# Mutating a nanobody against gluconolactonase

The target is gluconolactonase (gnl) from Zymomonas mobilis subsp. mobilis.

Target sequence: NGSTIGKITKFSPRLDAILDVSTPIEVIASDIQWSEGPVWVKNGNFLLFSDPPANIMRKWTPDAGVSIFLKPSGHAEPIPAGQFREPGSNGMKVGPDGKIWVADSGTRAIMKVDPVTRQRSVVVDNYKGKRFNSPNDLFFSKSGAVYFTDPPYGLTNLDESDIKEMNYNGVFRLSPDGRLDLIEAGLSRPNGLALSPDETKLYVSNSDRASPNIWVYSLDSNGLPTSRTLLRNFRKEYFDQGLAGLPDGMNIDKQGNLFASAPGGIYIFAPDGECLGLISGNPGQPLSNCCFGEKGQTLFISASHNVVRVRTKTFG

Starting nanobody, numbered sequentially rather than by an antibody scheme: QVQLQESGGGLVQPGSSLRLSCAASGFTFSNYWMHWVRQAPGKGPEWVSVISYSGGNKYYATSVKGRFSISRDNPSKTLYLQMNSLRPEDSAVYYCARETGYDRYESGSYYFDYRGQGTQVTVSS

Folding the sequences together gives this model.
């Protein structure tokens, strides 16, 4: 403890209900090749996060610090030469079954992991007979449906990968009864996603510097998109200001405030779309994803070689 | 002024070992993740290995994993690469490099703000 990074910038007095700008951004883990996909496991009180290029899933507790939870976290070794940029796991959530559900970029599947035995099993690995690209992130509805994104980031050469089977990068919904729907095929780089607490909105980030957007989809009663609107374009932040990152992971608090990675850090948006504040790393340090943990008032953030935490006034 | 100076290259036969060194000066060496990158004639740079600033974590390109070992000695500000079971395809100029960033969204390449002049490794029968 004692090390901090970055700063918090207030854009609106409405941020005062969410967090104090003087709150430290505390470093809790260092020496990570690249941190991603944090998830808080309430039953046992620990954080898991992915290190996708290292092919390791790591565990953190305040008492023991960082340890290896799974190695490999994704693709079985040996890794086929020249096929994967990131053979490991990425986004993770605790599912309704109490298991850790994983957007597993290297295995090219949604996987689940028993948190006690650490055994891995496949949930879904294809759509209409074609393998997924390299799933990146996921988010559960209250009914147990899971939305997930399938960009090519795990694959060498991205869209030009020799092993890519789909000619799109999809956003999918898997219902609790096993029905799999392709709900969006037109995004170049779908990445993070989250549902509003009333589940009328699905937020999806697009990590493409040519179209660095966070989109909002209106959902029907079956959880399927009916329209979309732009929450925010980040071209100015990326190109003009040179800020690190692209739209990436996200999470949401109980009041519907969206915590979303984009160039410059984690942006906080109110349910009406007003941007309230920004949590930034050090210059040049992207903040790629986040999750709420502990008693719901700690925001854990994947910050490149680090994992950090910020105390909030809101509950995740 | 930041300086990185590589040494230890040479002409060797396949199956041989070499140990490369990189002497660093002009910055707080222990604050940086350090990398080895190589470049063969007519090819683009190829990332080889990285070591965390404490030396506790080490990662390798799949082409060298199991054969190469990266290490560092922070008190002497020196980075090392132990290369075993060398193959003709390992022939390249080897550079040590100080990391400033990583382009995970596009190139998947690390950004480096400094690298040395390099040391030539040639593996031929």
């Amino acid at each position: 403890n004692g090390s901090t990074i970055g700063k918090i910038t207030k854009f609106s007095p409405r941020l005062d209900a969410i967090l104090d700008v003087s709150t430290p951004i505390e470093v809790i883990a260092s020496d990570i090749q690249w941190s991603e996909g944090p998830v808080w496991v309430k039953n046992g009180n620990f954080l898991l996060f992915s290190d996708p290029p290292a092919n390791i899933m790591r565990k953190w507790t305040p008492d023991a610090g960082v340890s290896i939870f799974l190695k490999p976290s994704g693709h079985a070794e040996p890794i086929p030469a020249g096929q994967f940029r990131e053979p490991g796991s990425n986004g993770m959530k605790v599912g309704p079954d109490g298991k850790i559900w994983v957007a597993d970029s290297g295995t090219r599947a949604i996987m689940k992991v028993d948190p006690v035995t650490r055994q891995r099993s496949v949930v879904v690995d294809n759509y209409k007979g074609k393998r997924f690209n390299s799933p990146n992130d996921l988010f559960f509805s209250k009914s147990g449906a899971v939305y997930f994104t399938d960009p090519p980031y795990g694959l060498t050469n991205l869209d030009e990968s020799d092993i890519k089977e789909m000619n799109y990068n999809g956003v999918f919904r898997l219902s609790p009864d096993g029905r799999l729907d392709l709900i969006e095929a037109g995004l170049s780089r779908p990445n993070g996603l989250a549902l509003s607490p009333d589940e009328t909105k699905l937020y999806v980030s697009n990590s493409d510097r040519a179209s660095p957007n966070i989109w909002v989809y209106s959902l029907d009663s079956n959880g399927l998109p009916t329209s979309r609107t732009l929450l925010r374009n980040f071209r100015k932040e990326y190109f003009d200001q040179g800020l690190a990152g692209l739209p990436d992971g996200m999470n949401i608090d109980k009041q519907g405030n969206l915590f979303a990675s984009a160039p410059g850090g984690i942006y906080i948006f109110a349910p009406d779309g007003e941007c309230l504040g920004l949590i930034s790393g050090n210059p040049g340090q992207p903040l790629s994803n986040c999750c709420f943990g502990e008693k719901g008032q700690t925001l854990f953030i994947s910050a490149s070689h680090n994992v950090v935490r910020v105390r909030t006034k809101t509950f995740g | 002024q930041v300086q990185l100076q590589e040494s230890g290259g040479g002409l060797v036969q396949p199956g041989s070992s070499l140990r490369l060194s990189c002497a660093a000066s002009g910055f707080t060496f222990s604050n940086y993740w350090m990398h080895w990158v190589r470049q063969a004639p007519g090819k683009g740079p190829e990332w080889v290995s990285v070591i965390s600033y404490s030396g506790g974590n080490k990662y390798y390109a799949t082409s060298v994993k199991g054969r190469f070992s990266i290490s560092r000695d922070n008190p002497s500000k020196t980075l090392y690469l132990q290369m075993n079971s060398l193959r003709p395809e390992d022939s390249a100029v080897y550079y040590c490099a100080r990391e400033t960033g990583y382009d995970r969204y596009e190139s998947g390449s690390y950004y480096f703000d400094y690298r040395g002049q390099g040391t030539q490794v040639t593996v031929s029968s």

All structures and outcomes here are computed predictions, untested by experiment.

## 1. G56S/Y59N/Y102W/S109T

The starting nanobody is the first template. In its CDR2, G56 grazes target D31, while Y59 rests on target Q33 and A54 and hydrogen-bonds to R58. In CDR3, Y102 packs against target W34, and S109 has no lasting contact. Would you expect G56S/Y59N/Y102W/S109T to make the binder stick better?

Yes, predicted binding improves, and this mutant becomes the template. S56 hydrogen-bonds to target D31, N59 bonds to target Q33 and the P53 backbone, and W102 covers target W34, P53 and E86. Binder N57 takes over the bond to target R58. The richer polar network around CDR2 may explain the gain, but no single mutation can be credited.

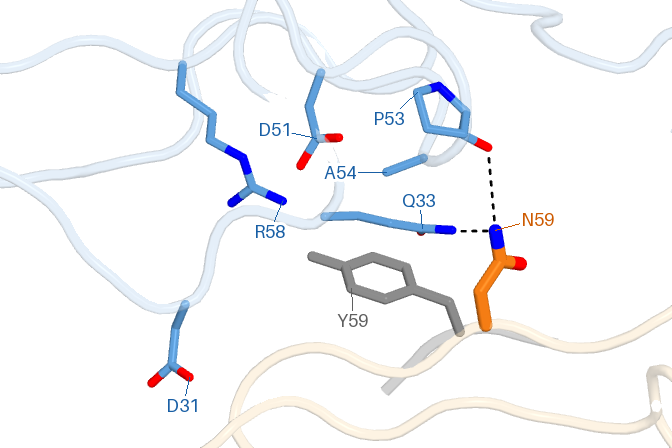
Y59N, with the old side chain in gray, the new one in orange, and target D31, Q33, D51, P53, A54 and R58 in blue. The close-ups each come from a single predicted structure, whose polar contacts are dashed; only those that persist from model to model count as bonds in the text.

## 2. N57Y

Binder N57 hydrogen-bonds to target R58 and the backbone of target D31. Is the N57Y mutant predicted to bind more tightly than the template?

No, modelled binding is weaker, so the template stays. Y57 hydrogen-bonds to target Q33 and lies against Q33 and A54, but gives up both of asparagine's bonds. The ring's new contacts apparently do not repay that loss.

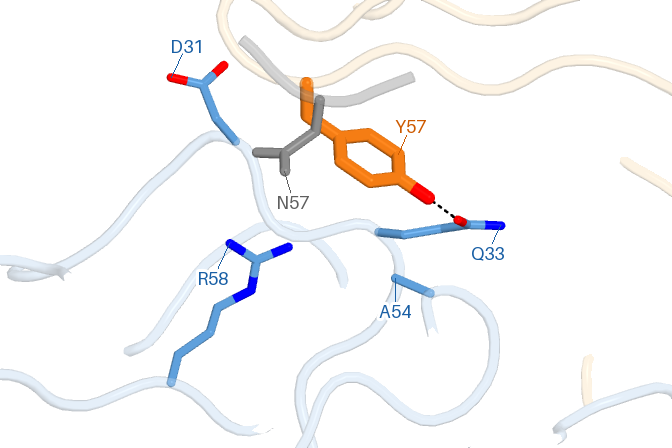
N57Y beside target D31, Q33, A54 and R58.

## 3. N57W

N57W replaces the same link to target D31 and R58 with a still larger ring. What is your verdict?

The prediction is probably detrimental, and N57 is kept. W57 packs against target Q33, A54 and R58 without either original hydrogen bond, and neighboring binder S56 loses its bond to target D31. Both aromatic mutants suggest that this position suits a compact polar residue able to reach the target's backbone.

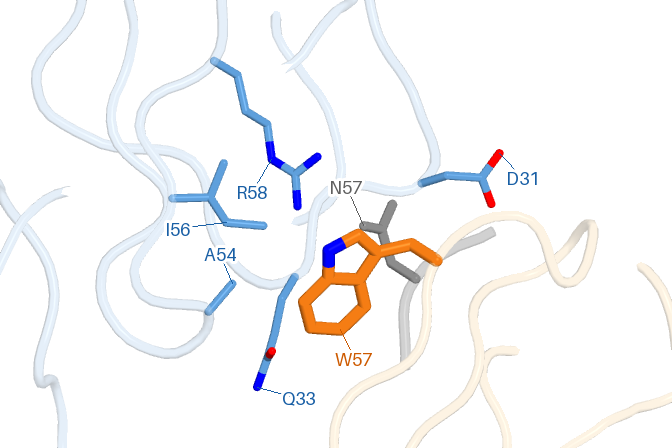
N57W among target D31, Q33, A54, I56 and R58.

## 4. W102Y

Binder W102 touches target W34, P53 and E86, and W102Y restores the original tyrosine. Does it bring about stronger predicted binding?

No, computed binding roughly matches that of the template, which is retained. Y102 touches only target W34, while binder R104 gains packing against target E36 and E86. Either ring seems adequate for W34, and tryptophan's extra reach appears to add little.

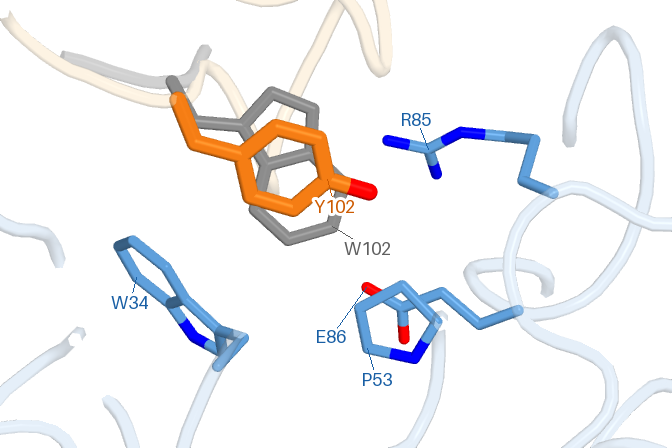
W102Y with target W34, P53, R85 and E86.

## 5. V50I/K58T/W102Y

In CDR2, V50 only brushes target Q33 and K58 makes no regular contact; in CDR3, W102 still covers target W34, P53 and E86. Does V50I/K58T/W102Y gain or lose predicted affinity?

It gains a great deal in the prediction and becomes the template. I50 now packs against target Q33, T58 remains without a partner, and Y102 keeps only target W34. Since W102Y alone changes little, the gain likely comes from CDR2. Isoleucine's extra carbon may fill a gap beside Q33, though this mutant cannot separate that from an indirect effect of K58T.

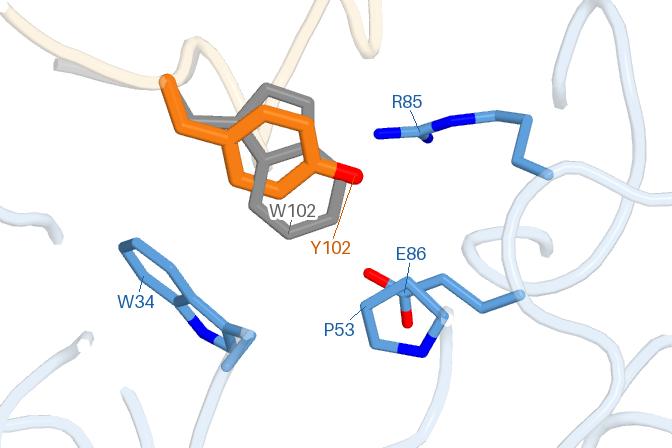
The W102Y mutation of this mutant, near target W34, P53, R85 and E86.

## 6. Y102M/R104H/E106Y

Binder Y102 and R104 both lean on target W34. R104 also forms salt bridges with target E36, E86 and D248, and its backbone bonds to R85. Binder E106 pairs with target R209, close to the like-charged D208. In your view, does Y102M/R104H/E106Y help the binder hold on?

No, it makes predicted binding far worse and is discarded. The binder shifts, with M102 moving to target G284 and H104 retaining only W34. Y106 hydrogen-bonds to target R209 and packs against it and L246. Histidine is shorter than arginine and mostly uncharged, so losing the salt bridges to the acidic cluster is a plausible cause, although all three mutations may contribute.

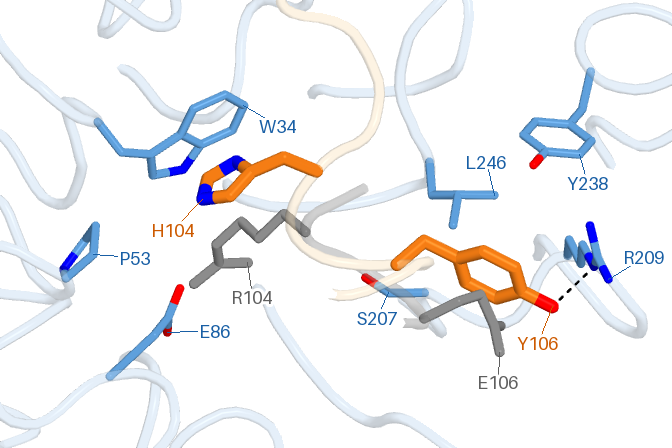
R104H and E106Y with target W34, P53, E86, S207, R209, Y238 and L246.

## 7. S54V/Y102N/R104T

Binder S54 hydrogen-bonds to target D31 through both side chain and backbone, while Y102 meets target W34 and R104 engages the acidic cluster. Should S54V/Y102N/R104T be expected to bind more tightly than the template?

No, computed binding is weaker, and the template stands. The binder settles in a different position, where V54 and T104 have no stable contacts and binder S52 lets go of target D31. N102 bonds instead to the backbones of target Y238, G242 and L243. Those bonds seemingly cannot make up for disrupting the contacts at D31, W34 and the acidic cluster together.

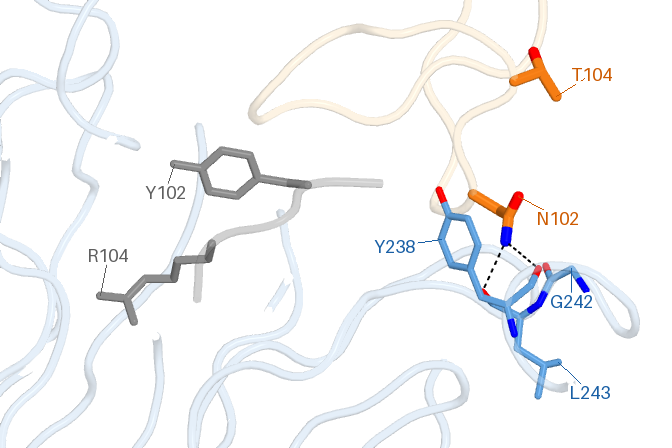
R104T and Y102N near target Y238, G242 and L243, with the old binder laid onto the new pose.

## 8. N57S/T100S/T109S

Binder N57 still links target R58 and the D31 backbone, whereas T100 and T109 in CDR3 have no consistent contact. How would you judge N57S/T100S/T109S?

It is predicted to be beneficial and becomes the template. S57 keeps the bond to the target D31 backbone but drops R58, and the other two serines gain no partner. Binder Y53 loses contacts with target S30 and D31, and S56 loses its bond to D31. The contacts do not explain the gain, though they suggest that the R58 bond is dispensable.

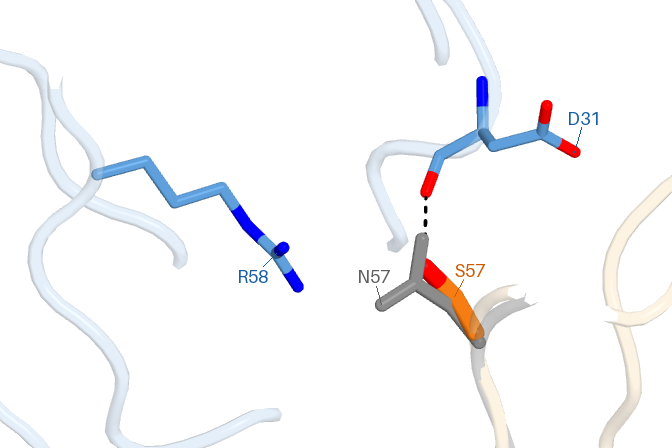
N57S next to target D31 and R58.

## 9. I50V/T62Y

Binder I50 sits against target Q33, and framework residue T62 skims target I79 and A81. Does modelled affinity rise or fall with I50V/T62Y?

Modelled affinity falls, so neither mutation is kept. V50 hardly reaches target Q33, and Y62 only grazes I79 despite its size. Loosened packing at Q33 is a likely reason, but the tyrosine may carry its own cost.

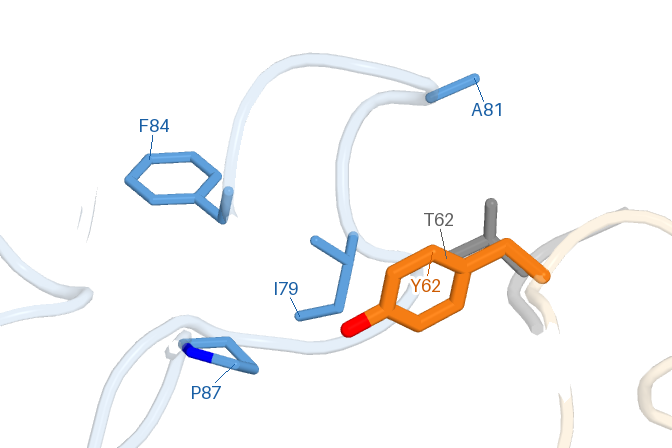
T62Y with target I79, A81, F84 and P87.

## 10. I50V/E106D

I50V/E106D shortens two binder side chains: I50, packed against target Q33, and E106, salt-bridged to target R209 near D208. Does stronger predicted binding result?

No, binding weakens in the prediction, and the template is unchanged. D106 preserves the salt bridge and avoids target D208, and binder D103 also pairs with R209. V50, however, again falls short of packing against target Q33. With the charge pairing intact, suspicion falls on I50V, although it is not tested alone.

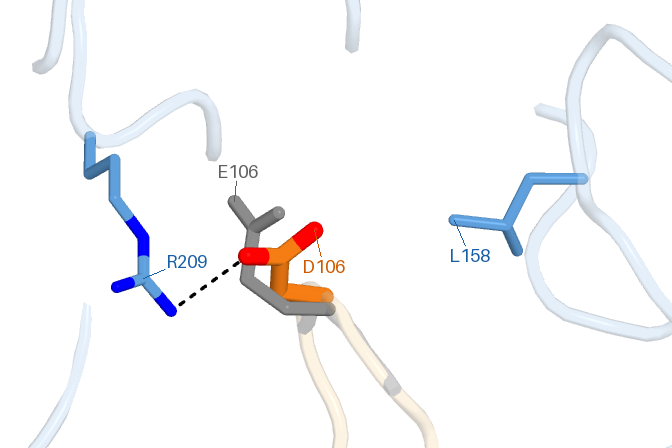
E106D beside target L158 and R209.

## 11. N31S/Y102R/Y111T

Binder N31 in CDR1 and Y111 in CDR3 make no sustained contact, while Y102 lies on target W34. Do you expect N31S/Y102R/Y111T to make the binder stick better?

No, predicted binding becomes far worse, and the mutant is dropped. R102 leaves target W34 for the backbone of Y238, while S31 and T111 find no partner. Binder R104 loses its salt bridge to target D248 and comes near the like-charged R85, and binder K65 loses its bridge to target E77. Removing the ring at 102 may unsettle CDR3, though Y111T could also alter the loop.

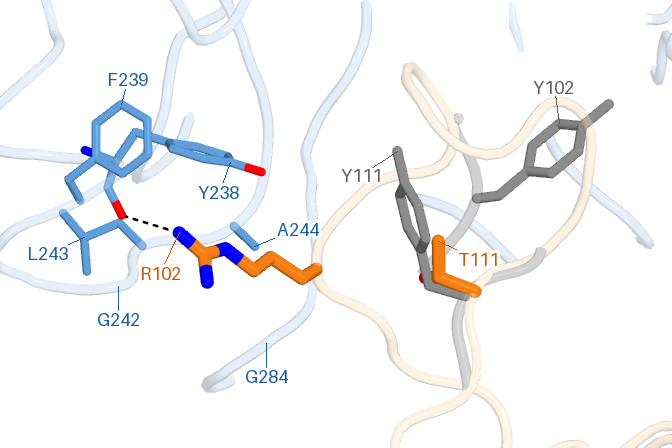
Y102R and Y111T with target Y238, F239, G242, L243, A244 and G284, the old binder superimposed on the new pose.

## 12. N31S/T62I/Y111T

Here the same mutations at the noncontacting N31 and Y111 accompany one at binder T62, which lightly touches target I79 and A81. Is N31S/T62I/Y111T modelled to bind more tightly than the template?

No, predicted binding is slightly weaker, so the template remains. I62 packs against target I79 and A81, as suits a hydrophobic patch, and binder Y102 gains a hydrogen bond to target E86. These added contacts leave the small decline unexplained. Its mildness does point to Y102R as the main problem in the previous mutant, unless T62I compensates substantially here.

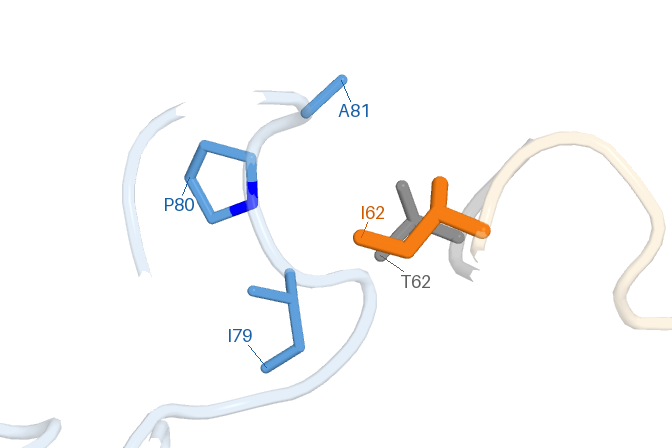
T62I alongside target I79, P80 and A81.

## 13. Y53R/S57T/S109T

The backbone of binder Y53 bonds to target D31, binder S57 bonds to that residue's backbone, and S109 has no regular partner. What is the verdict on Y53R/S57T/S109T?

It is slightly beneficial by prediction and becomes the template. R53 and T57 keep the same bonds, and T109 adds none. Arginine's charge might suit the neighborhood of the acidic D31, but no salt bridge appears, so the cause remains open.

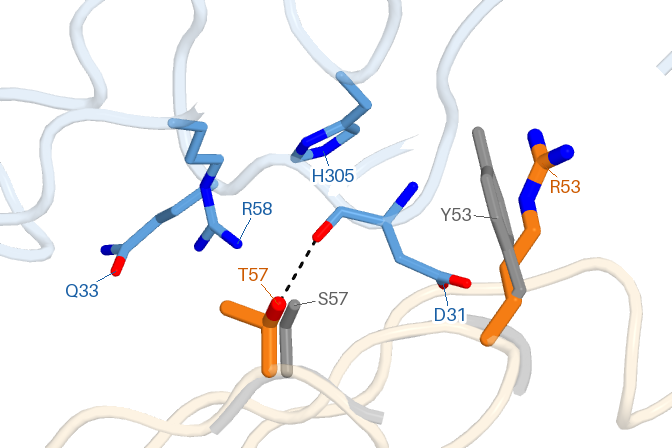
S57T and Y53R with target D31, Q33, R58 and H305.

## 14. A61E

Binder A61 lies in the framework, with no persistent target contact. Does A61E lead to stronger computed binding?

No, predicted binding is about level with the template's, and A61 stays. E61 finds no partner either, and binder N59 loses its packing against target Q33. The added charge presumably sits too far from the target to matter much.

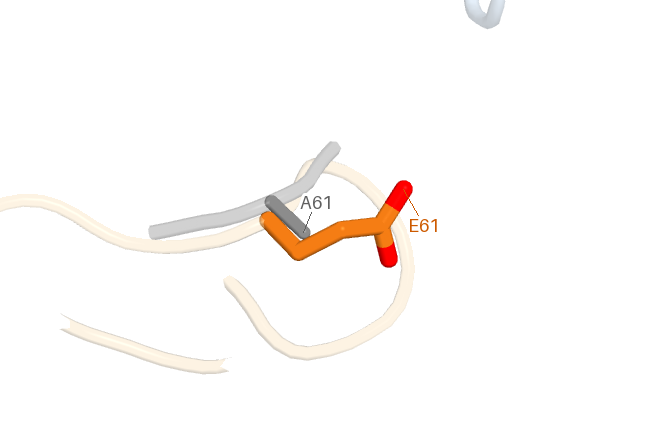
A61E, with no target residue close enough to be drawn.

## 15. W33E/T57L/R104V

Binder W33 in CDR1 nestles against target D31, I32, Q33 and H305. T57 bonds to the target D31 backbone, and R104 contacts target W34, R85 and the acidic cluster. Does W33E/T57L/R104V gain or lose expected affinity?

It loses a great deal of predicted affinity and is set aside. The binder cannot be placed reliably on the target, so no new contacts can be described. Chemistry suggests several possible causes: glutamate replaces a broad ring with a negative charge near target D31, leucine's side chain cannot hydrogen-bond, and valine cannot form salt bridges. Their separate effects are unknown.

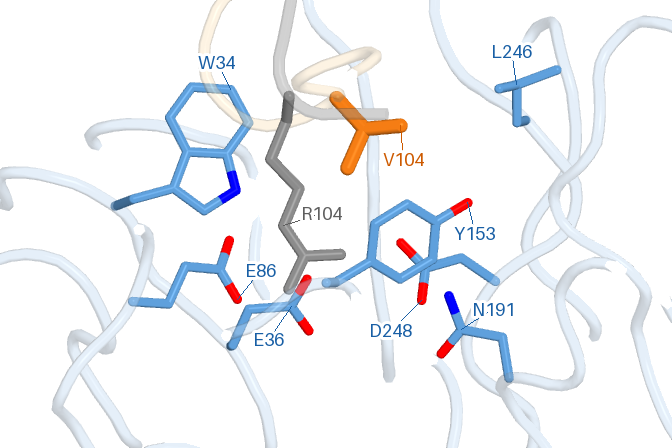
R104V with target W34, E36, E86, Y153, N191, L246 and D248.

## The resulting design and what the target favors

The best design is mutant 13, predicted to bind far better than the starting nanobody. Relative to that start, it carries V50I/Y53R/G56S/N57T/K58T/Y59N/T100S/S109T.

Final sequence: QVQLQESGGGLVQPGSSLRLSCAASGFTFSNYWMHWVRQAPGKGPEWVSIISRSGSTTNYATSVKGRFSISRDNPSKTLYLQMNSLRPEDSAVYYCARESGYDRYESGTYYFDYRGQGTQVTVSS

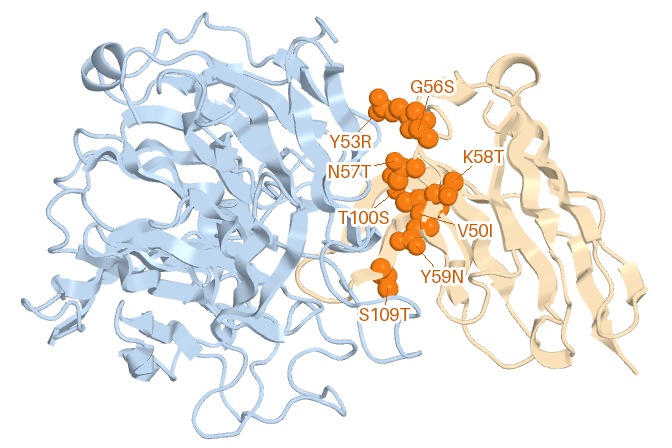
The whole final complex, with the target in pale blue, the binder in pale orange and the side chains that differ from the start as orange spheres.

Around target D31 and Q33, the predictions favor close packing bordered by small polar residues. Binder W33 and I50 supply the packing, with isoleucine apparently preferable to valine. Binder S52, S54 and a serine or threonine at 57 hydrogen-bond to D31, while N59 and Y110 bond to Q33.

In CDR3, they favor tyrosine or tryptophan at 102 against target W34, and arginine at 104 reaching target E36, E86 and D248. The best design also retains binder Y105 against target Y153, L246 and D248, E99 bonded to target H305, and framework K65 paired with target E77, although no mutant tests these.

The predictions argue against bulky aromatics at binder position 57. On the evidence of combined mutations, they also discourage losing the rings at 33 and 102, the hydroxyl at 54 or the long, positive side chain at 104. Larger residues at 62 and a negative charge at 61 bring no evident benefit, and new contacts do not rescue the mutants that give up the central ones.